Target, an HTH La-type RNA-binding domain-containing protein from Brassica: MTVSDFSDIPHLRRLALVSDLSSRIVSQIEYYFSDENLVSDDYLKSLMDNQGWVDVFFIAEFRRIKALTDDIDLILRSMGSSTTVEVQVLRLRKRHGWERWILP

Starting binder, a nanobody of 119 residues: QVKLQESGGGLVQPGESLTLSCAVSVRDFSDFIFGWYRQAPGKQREMVASIGRRGRTYYLDSVKGRFTVSRDNTKNTVKLQMNSLKPEDTAIYYCNALDYLGGQNEYYWGQGTQVTVSS

A model of the two together, with the target as the first chain:
Amino acid sequence: MTVSDFSDIPHLRRLALVSDLSSRIVSQIEYYFSDENLVSDDYLKSLMDNQGWVDVFFIAEFRRIKALTDDIDLILRSMGSSTTVEVQVLRLRKRHGWERWILP
Amino acid sequence: QVKLQESGGGLVQPGESLTLSCAVSVRDFSDFIFGWYRQAPGKQREMVASIGRRGRTYYLDSVKGRFTVSRDNTKNTVKLQMNSLKPEDTAIYYCNALDYLGGQNEYYWGQGTQVTVSS
Repeated sequence: MTVSDFSDIPHLRRLALVSDLSSRIVSQIEYYFSDENLVSDDYLKSLMDNQGWVDVFFIAEFRRIKALTDDIDLILRSMGSSTTVEVQVLRLRKRHGWERWILP
Repeated sequence: QVKLQESGGGLVQPGESLTLSCAVSVRDFSDFIFGWYRQAPGKQREMVASIGRRGRTYYLDSVKGRFTVSRDNTKNTVKLQMNSLKPEDTAIYYCNALDYLGGQNEYYWGQGTQVTVSS
């Protein structure tokens, strides 16, 4: 009898957990920069510079991001795969349509 | 229940300094983001400074280098040191506590304190 069980490979379970964490980070930050959130999120809009960039260190202070990680490099690496949020050095921005959200 | 009380506003001359203080009554002070906002007549309310749980600070460009926000987690106070004051800094200043959740953000406000910088 042959049994194949993914759970018998502990390093693959650790890799799956890291991948899941990265996906949660991406989902949460993509929500913050979504039109759905930005319509009512005056705090995040206040943190934007005149080109829509937000310093990742502010985002790392958010309660739901803190609950996931304290690791700035993990946040930045995770967001590299996002199609709706772009990364530049230590800053994040809504990839398309950020101009709409800049406060006067 | 979150309660905030500002103090330290007043009338000053250009170039002078003021320190605003905010006494915060809340169970989990260390979990909040705090800020100072201001509103001048005929203008929109704007965030002047913010300080996060680990002390990361934000400053409005026009006050950067002149204003310093700080928090004391043992005394549950938030302060705004305002140096080199200009007539353009004249406004009502509000202390704010924020439980950040995105669009469902929970903001708690003080009553405001007037800062007037005469020309």

Poses and effects alike are computed: each effect reflects how a structure prediction model rates the interface, and no experiment has confirmed any of them. Residues are numbered sequentially along each chain as shown, not by an antibody scheme.

The site on the target mixes aromatic and charged side chains. Tyr32, Tyr43, Phe57, Phe58 and Phe62 offer aromatic surface; Asp41, Asp55, Glu61 and Asp70 are acidic; Arg63, Arg64 and Lys66 are basic. In the starting design, Ile33 in CDR1 packs against the target's Tyr43. CDR2 runs along Phe57, Phe58, Glu61 and Lys66, with Arg53, Arg54, Arg56 and Tyr58 making most of its contacts. CDR3 reaches Tyr32, Asp41, Tyr43 and Arg63 through Asp99, Tyr100, Asn105 and Tyr107. Each mutant below is built on the running best and compared with it.

**Tyr100→Trp/Gly102→Leu**

Both mutations are in CDR3. In the starting design, binder Tyr100 packs against the target's Tyr32, Asp41, Tyr43 and Phe62 and hydrogen-bonds to Asp41. Gly102 lies near Tyr32, Asn37 and Asp41 with little contact. The double mutant is predicted to impair binding severely, so the starting design remains the running best. The model does not place either new side chain reliably, so no new contacts can be described. Both replacements are larger, and added bulk may be hard to fit here, but the pair does not show which mutation matters more.

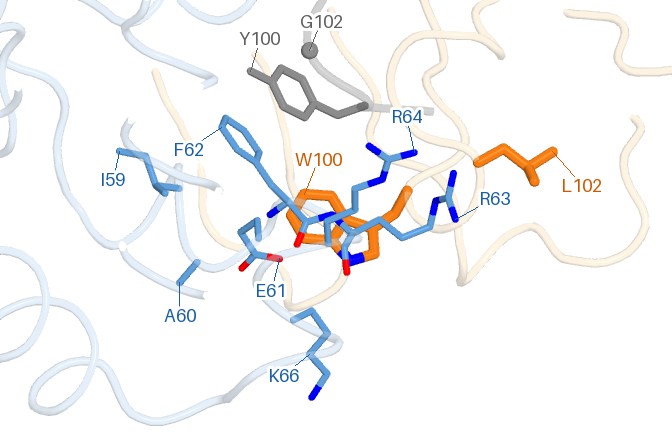
Tyr100→Trp and Gly102→Leu laid onto the earlier pose, with target residues Ile59 to Lys66; old side chains are gray, new ones orange and target residues blue. Each close-up shows one of several predicted models, with close polar atoms joined by dashes; only those that persist from model to model count as bonds in the text.

**Leu101→Val/Tyr107→Ile**

Again both mutations fall in CDR3. Binder Leu101 makes slight contact with the target's Tyr31, Arg63 and Arg64, while the Tyr107 side chain hydrogen-bonds to the backbone of Tyr43. Binding is predicted to stay about the same, and the running best is kept. Val101 remains in the same area, with slight contact to Tyr32 as well. Ile107 has no steady contact, and the hydrogen bond from binder Asn105 to Asp41 also disappears. Perhaps the Tyr107 hydrogen bond contributes little, although a second mutation could be masking its loss.

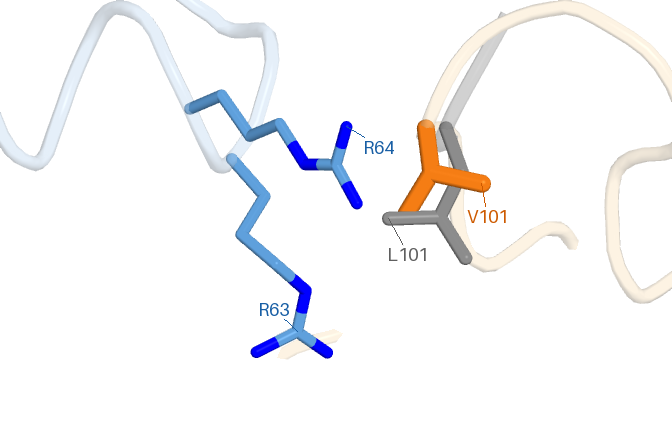
Leu101→Val beside the target's Arg63 and Arg64.

**Ser30→Ile/Arg56→Ser**

Ser30, in CDR1, has no steady contact with the target. Arg56, in CDR2, forms a salt bridge with the target's Asp55 and packs against Phe57, Phe58 and Glu61. This mutant is predicted to improve binding plainly and becomes the running best. Ile30 still touches nothing steadily. Ser56 gives up the salt bridge but packs against Phe58 and hydrogen-bonds to Glu61 through both its backbone and its side chain. A small polar residue plausibly suits the acidic Glu61, yet the contacts do not fully explain the gain, nor can it be assigned to one mutation.

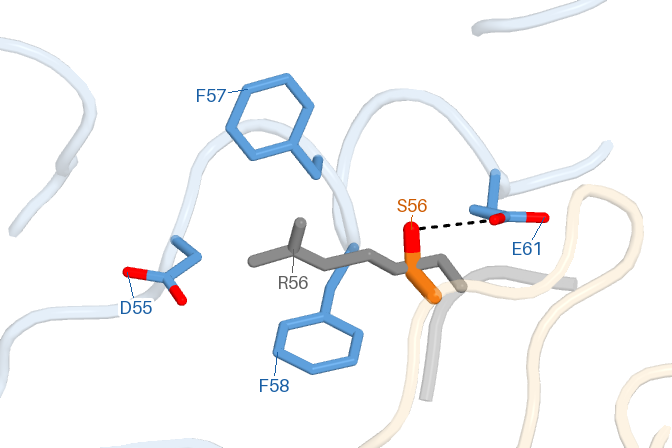
Arg56→Ser near the target's Asp55, Phe57, Phe58 and Glu61.

**Tyr58→Phe**

This CDR2 mutation removes a single hydroxyl group. Binder Tyr58 uses its side chain to hydrogen-bond to the backbone of the target's Ser46, and it packs against Ser46, Leu47 and Phe58. Without the hydroxyl, binding is predicted to be essentially unchanged, and the running best stays in place. Phe58 of the binder keeps all the packing and loses only the hydrogen bond. The likely inference is that the aromatic ring matters more here than the hydroxyl.

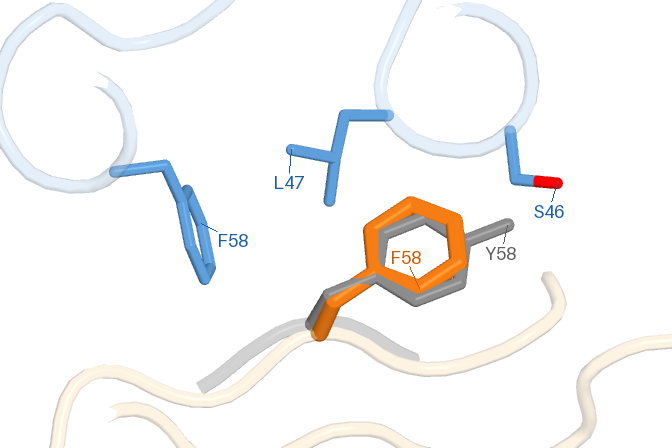
Tyr58→Phe against the target's Ser46, Leu47 and Phe58.

**Arg53→Ser**

Binder Arg53, in CDR2, makes a backbone hydrogen bond to the target's Glu61 and packs against Glu61 and Lys66. The Ser mutant is predicted to improve binding plainly, and it replaces the running best. Ser53 keeps the backbone hydrogen bond, while its side chain hydrogen-bonds to the backbone of Glu61 and to Lys66. Binder Asp31 now forms a salt bridge with Lys66, and Met47 loses its packing on Ser46. A probable reason is that the mutation removes a positive charge from beside the positively charged Lys66.

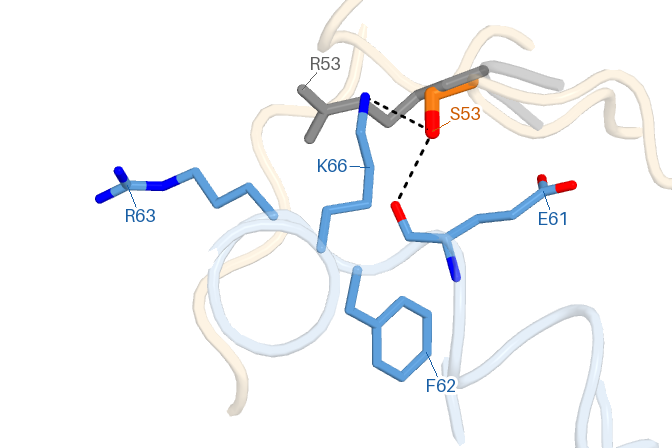
Arg53→Ser near the target's Glu61, Phe62, Arg63 and Lys66.

**Thr57→Ala/Tyr58→Phe/Tyr100→His**

Two mutations are in CDR2 and one is in CDR3. Binder Thr57 only grazes the target's Phe58. Tyr58 hydrogen-bonds to the backbone of Ser46 and packs against Leu47 and Phe58, and Tyr100 contacts Tyr32, Asp41, Tyr43 and Phe62, with a hydrogen bond to Asp41. The triple mutant is predicted to improve binding plainly and is carried forward as the running best. Ala57 and Phe58 behave much like their predecessors, minus the Ser46 hydrogen bond, and His100 keeps every contact of Tyr100. Elsewhere, Ile30 gains a backbone hydrogen bond to Lys66, Ile33 packs against Glu61, and Asp31 shifts from Lys66 toward Arg63. Tyr58→Phe alone had little effect in an earlier background, but nothing separates the other two mutations, and the contacts do not settle the cause.

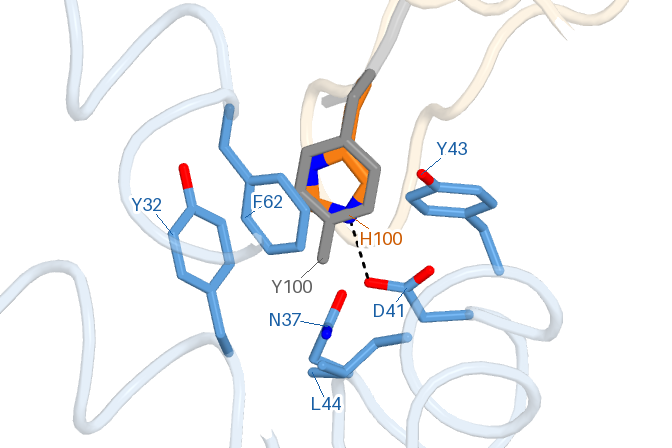
Tyr100→His among the target's Tyr32, Asn37, Asp41, Tyr43, Leu44 and Phe62.

**Asp99→Tyr**

Binder Asp99, in CDR3, forms a salt bridge with the target's Arg63. Replacing it with Tyr is predicted to make no real difference to binding, so the running best is retained. Tyr99 hydrogen-bonds to Arg63 and packs against it. In exchange, binder Asp31 loses its contacts with Arg63, and Ile33 loses its packing on Phe62. The new contacts of Tyr99 may simply offset what is lost around it.

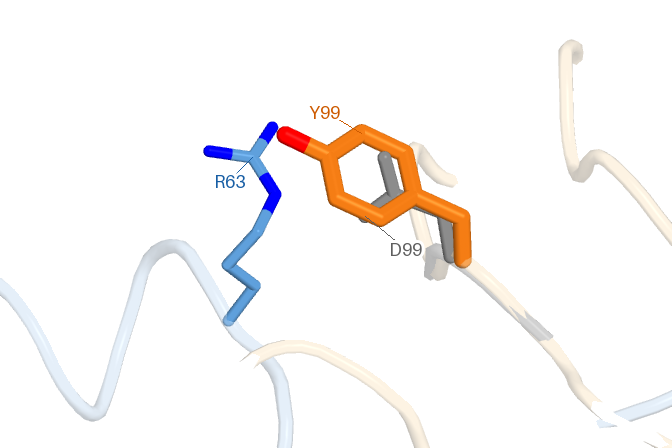
Asp99→Tyr facing the target's Arg63.

**Ile33→Arg**

In the running best, binder Ile33 in CDR1 packs against the target's Tyr43, Glu61 and Phe62. Its replacement by Arg is predicted to impair binding severely, and the mutant is set aside. Arg33 does find partners: a salt bridge with Glu61, a hydrogen bond to Tyr43, and packing on Tyr43 and Phe58. Meanwhile Ser50 loses its contacts with Tyr43, and Ser53 loses its backbone hydrogen bond to Glu61. A large charged side chain probably fits poorly where a compact hydrophobic one sat between aromatic residues.

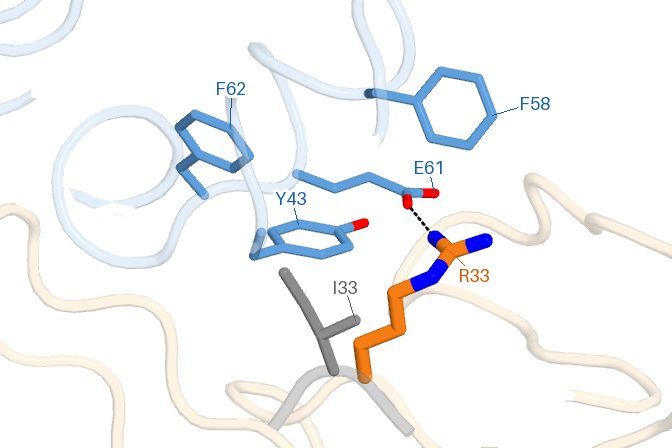
Ile33→Arg near the target's Tyr43, Phe58, Glu61 and Phe62.

**Gly52→Phe/Leu101→Val**

Binder Gly52, in CDR2, lies close to the target's Glu61 with little contact, and Leu101, in CDR3, has slight contact with Arg63 and Arg64. Together the two mutations are predicted to impair binding severely; the running best does not change. Phe52 packs against Tyr43, Phe58 and Glu61, but Asp31 loses its contacts with Arg63 and Ile33 its packing on Glu61. Added bulk at position 52 may push neighboring contacts aside. Leu101→Val was nearly neutral in another pair, which points toward Phe52 without proving it.

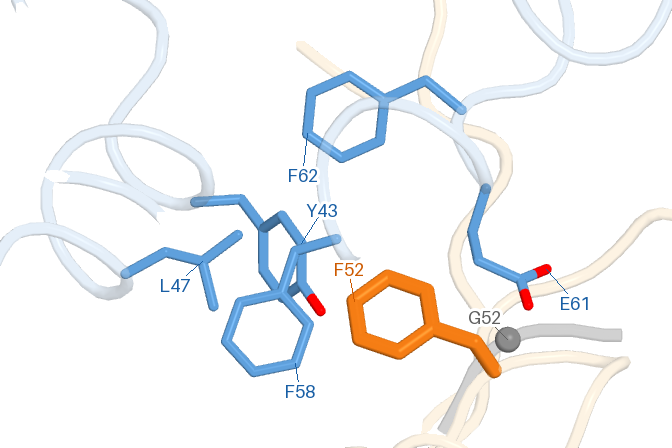
Gly52→Phe near the target's Tyr43, Leu47, Phe58, Glu61 and Phe62.

**Arg54→His/Asn105→Asp**

Binder Arg54, in CDR2, uses its side chain to hydrogen-bond to the backbone of the target's Ala60, Lys66 and Thr69. It also makes a backbone hydrogen bond to Glu61 and packs against Glu61, Lys66 and Asp70. Asn105, in CDR3, hydrogen-bonds to Asp41. The pair is predicted to leave binding about where it was, and the running best stays. His54 keeps the backbone hydrogen bond and the packing on Glu61 and Lys66, and it hydrogen-bonds to Asp70. Asp105 places a negative charge near the negative Asp41, normally unfavorable, so its modest effect is not explained by the contacts.

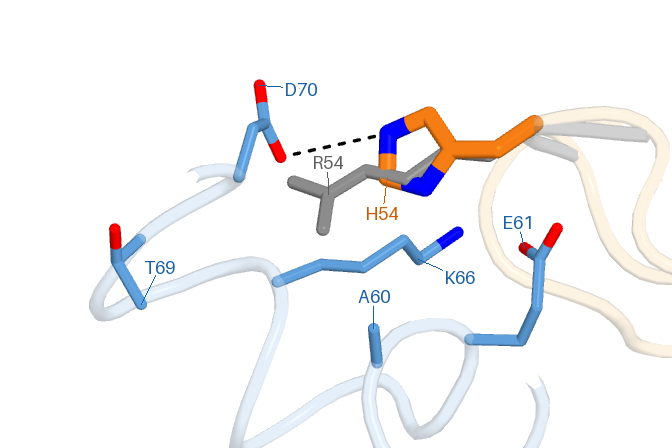
Arg54→His near the target's Ala60, Glu61, Lys66, Thr69 and Asp70.

**Asp31→Asn**

Binder Asp31, in CDR1, packs against the target's Arg63 and forms a salt bridge with it. Exchanging the acid for its neutral amide is predicted to have little effect on binding, and the running best is kept. Asn31 still packs against Arg63, without the salt bridge. The charge at this position therefore seems to add little, possibly because binder Asp99 also pairs with Arg63.

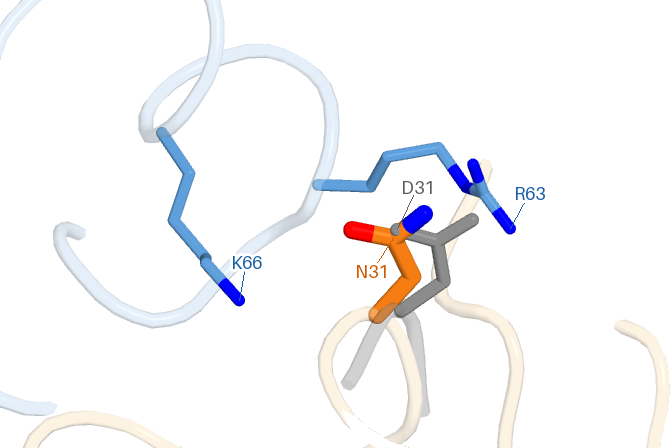
Asp31→Asn near the target's Arg63 and Lys66.

**Ser53→Arg/Asn105→Phe**

The first mutation restores the starting residue at position 53. In the running best, binder Ser53 makes a backbone hydrogen bond to the target's Glu61 and a hydrogen bond to Lys66, while Asn105 hydrogen-bonds to Asp41. Binding is predicted to be severely impaired, and the mutant is not adopted. Arg53 packs against Lys66 with like charges close together, and Phe105 packs against Ser40 and Asp41 in place of the hydrogen bond. Charge repulsion at Lys66 is a likely contributor, in keeping with the earlier Arg53→Ser result, but the share due to Phe105 is unknown.

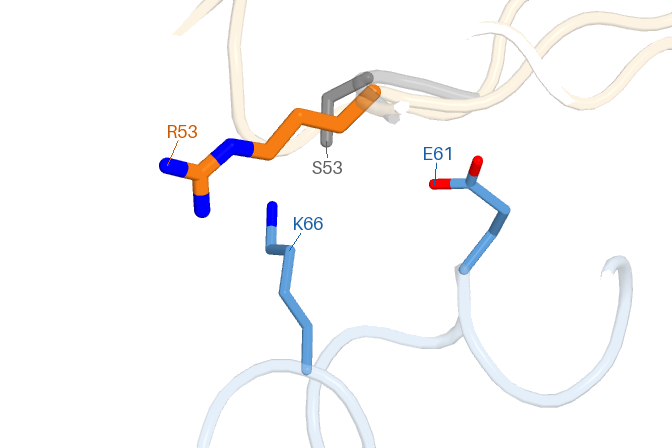
Ser53→Arg beside the target's Glu61 and Lys66.

**Arg54→Gln/Ala57→Phe**

Both mutations lie in CDR2. Binder Arg54 has the broad set of contacts described above, from the target's Ala60 to Asp70, whereas Ala57 only skims Phe58. This mutant is predicted to impair binding plainly, leaving the running best as it was. Gln54 keeps its backbone hydrogen bond to Glu61 and some packing there, but loses its contacts with Ala60, Lys66, Thr69 and Asp70. Phe57 gains no meaningful contact. The shorter, uncharged Gln probably cannot replace the reach of Arg, although Phe57 may share the blame.

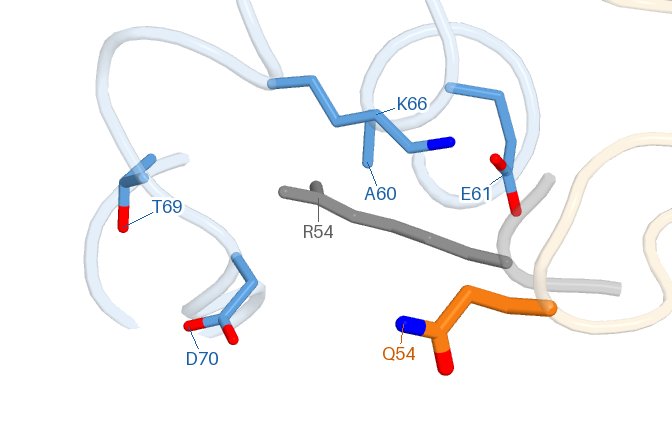
Arg54→Gln near the target's Ala60, Glu61, Lys66, Thr69 and Asp70.

**Ile33→Arg/Leu101→Tyr**

Arg is tried at position 33 again, now with a CDR3 partner. Binder Ile33 packs against the target's Tyr43, Glu61 and Phe62, and Leu101 lightly touches Arg63 and Arg64. The combination is predicted to impair binding severely, and the running best holds. Arg33 makes the same contacts as it did alone, including the salt bridge with Glu61. Tyr101 packs against Arg63 and Arg64, while Met47 and Ser50 lose contacts with Tyr43. The added aromatic packing evidently does not compensate for a charged residue at position 33.

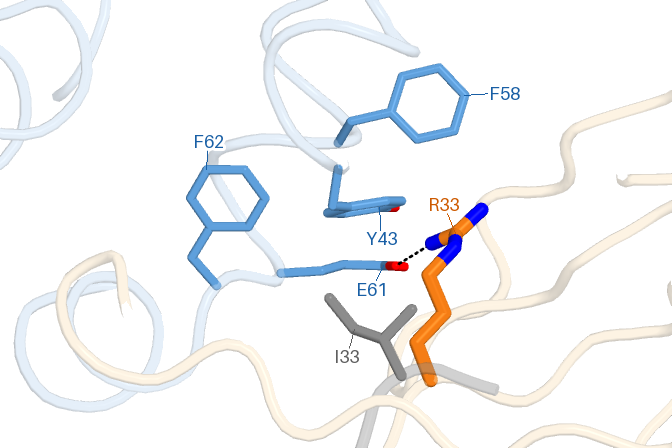
Ile33→Arg near the target's Tyr43, Phe58, Glu61 and Phe62.

**Gly55→Arg/Tyr107→Gln**

Binder Gly55, in CDR2, makes a backbone hydrogen bond to the target's Glu61. The Tyr107 side chain, in CDR3, hydrogen-bonds to the backbone of Tyr43. Binding is predicted to remain about the same, so the running best is unchanged. Arg55 keeps the backbone hydrogen bond, as expected for a contact that does not use the side chain. Gln107 has no steady contact, and Ser56 loses its hydrogen bond to the backbone of Phe57 and its packing on Phe58.

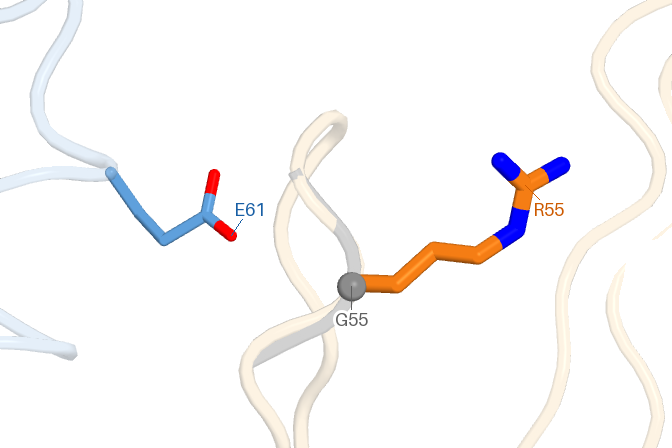
Gly55→Arg beside the target's Glu61.

**Ala57→Phe/His100→Ala**

Binder Ala57 barely meets the target's Phe58. His100 packs against Tyr32, Asp41, Tyr43 and Phe62 and hydrogen-bonds to Asp41. The mutant is predicted to impair binding severely and is not carried forward. Phe57 again adds no real contact. Ala100 packs only against Phe62, with a hydrogen bond between its backbone and that of Arg63. Losing the aromatic, polar side chain at position 100 is a plausible main cause, though Phe57 is present too.

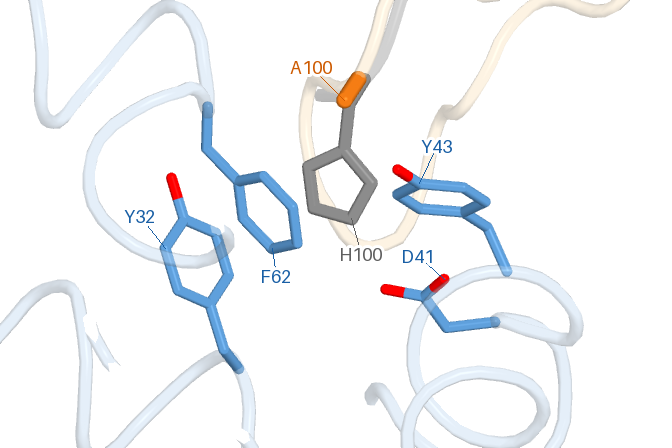
His100→Ala near the target's Tyr32, Asp41, Tyr43 and Phe62.

**Ile33→Asn/Gly55→Arg**

Binder Ile33 packs against the target's Tyr43, Glu61 and Phe62, and Gly55 contributes its backbone hydrogen bond to Glu61. Predicted binding is severely impaired, and the running best remains. Asn33 makes only faint contact with the same three residues, while Arg55 keeps the backbone hydrogen bond. A polar side chain is probably a poor substitute for Ile against this aromatic surface. Gly55→Arg was tolerated in another pair, which makes Asn33 the likelier cause.

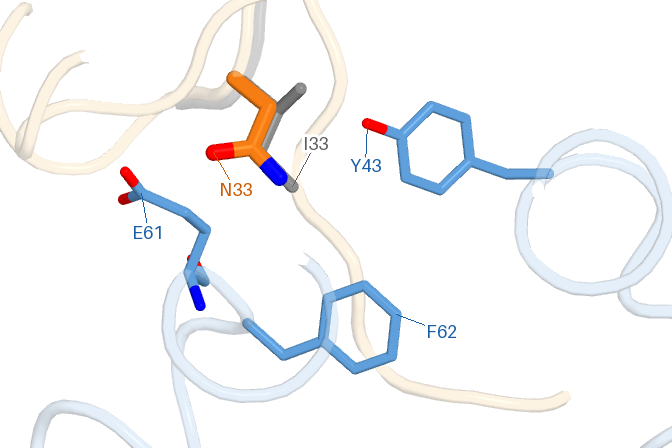
Ile33→Asn near the target's Tyr43, Glu61 and Phe62.

**Asp31→Gly/Ile33→Val**

Both mutations are in CDR1. Binder Asp31 packs against and forms a salt bridge with the target's Arg63, and Ile33 packs against Tyr43, Glu61 and Phe62. The pair is predicted to impair binding plainly, and the running best stands. Gly31 scarcely contacts Arg63 or Lys66, and Val33 packs only against Tyr43. Val is hydrophobic but smaller than Ile, so it may fill the space less well. The loss cannot be divided between the two positions.

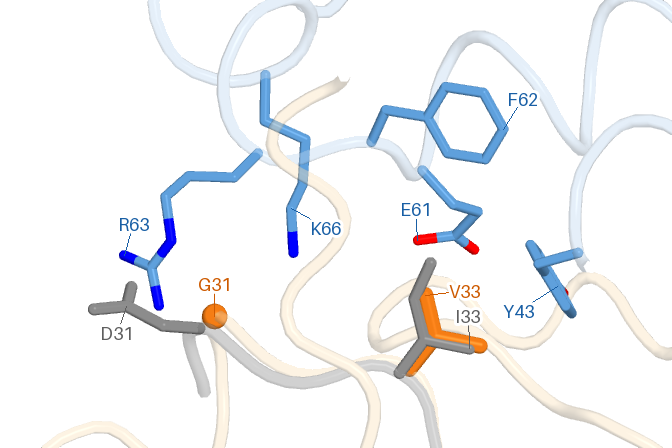
Asp31→Gly and Ile33→Val near the target's Tyr43, Glu61, Phe62, Arg63 and Lys66.

**Gly103→Ala**

Binder Gly103, in CDR3, makes backbone hydrogen bonds to the target's Tyr31 and Asn37. Adding a methyl group is predicted to leave binding about unchanged, and the running best is retained. Ala103 keeps both hydrogen bonds, and Leu101 gains a backbone hydrogen bond to Arg64 and packing on it. The position appears to accept a small side chain because its contacts come from the backbone.

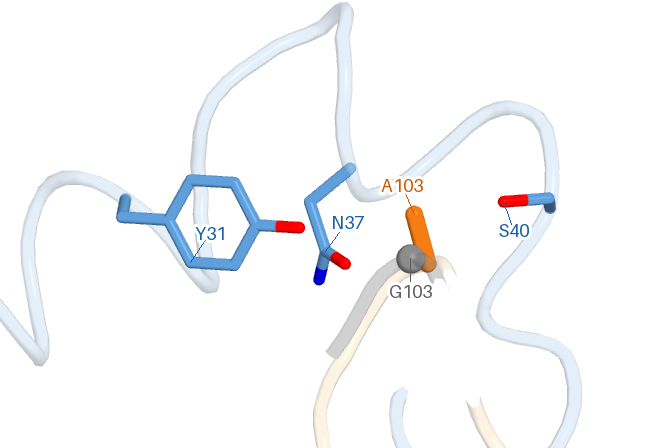
Gly103→Ala near the target's Tyr31, Asn37 and Ser40.

**The overall best and what the target favors**

The overall best is the Thr57→Ala/Tyr58→Phe/Tyr100→His mutant, which also carries Ser30→Ile, Arg56→Ser and Arg53→Ser. It is predicted to bind far better than the starting design.

Overall best binder: QVKLQESGGGLVQPGESLTLSCAVSVRDFIDFIFGWYRQAPGKQREMVASIGSRGSAFYLDSVKGRFTVSRDNTKNTVKLQMNSLKPEDTAIYYCNALDHLGGQNEYYWGQGTQVTVSS

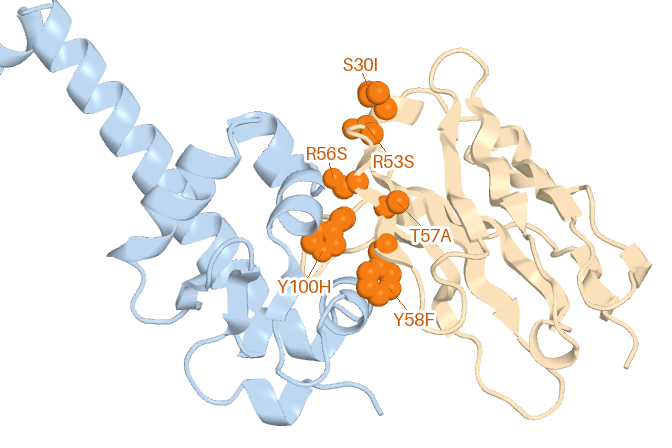
The whole complex, with the target in pale blue, the binder in pale orange and the side chains that differ from the starting design as orange spheres.

The predictions favor a compact hydrophobic residue at binder position 33, facing the target's Tyr43, Glu61 and Phe62. Ile is the best residue tried; Arg fails even alone, Asn fails in a pair, and Val may be too small. At position 53, a small polar Ser beside Lys66 is favored over Arg, whose positive charge is best avoided there. Ser at position 56 also appears suitable next to Glu61, although it arrived together with Ile30.

Position 100 seems to need a ring that can also hydrogen-bond to Asp41. Tyr and His both serve, while Trp and Ala appear only in mutants that fare far worse, each with a second mutation. At position 58, an aromatic ring against Leu47 and Phe58 is enough, with or without a hydroxyl. Position 54 favors a side chain able to reach toward Lys66 and Asp70: Arg does this well, His is tolerated in its pair, and Gln looks weaker.

Other positions are more forgiving. Asp31→Asn and Asp99→Tyr change little, so no single salt bridge to Arg63 looks essential, and Gly103 accepts Ala. Position 107 tolerates the loss of its hydrogen bond in two pairs. Bulky aromatic residues at positions 52, 57 and 105 are best treated with caution, since each appears only in mutants that lose ground, though never alone.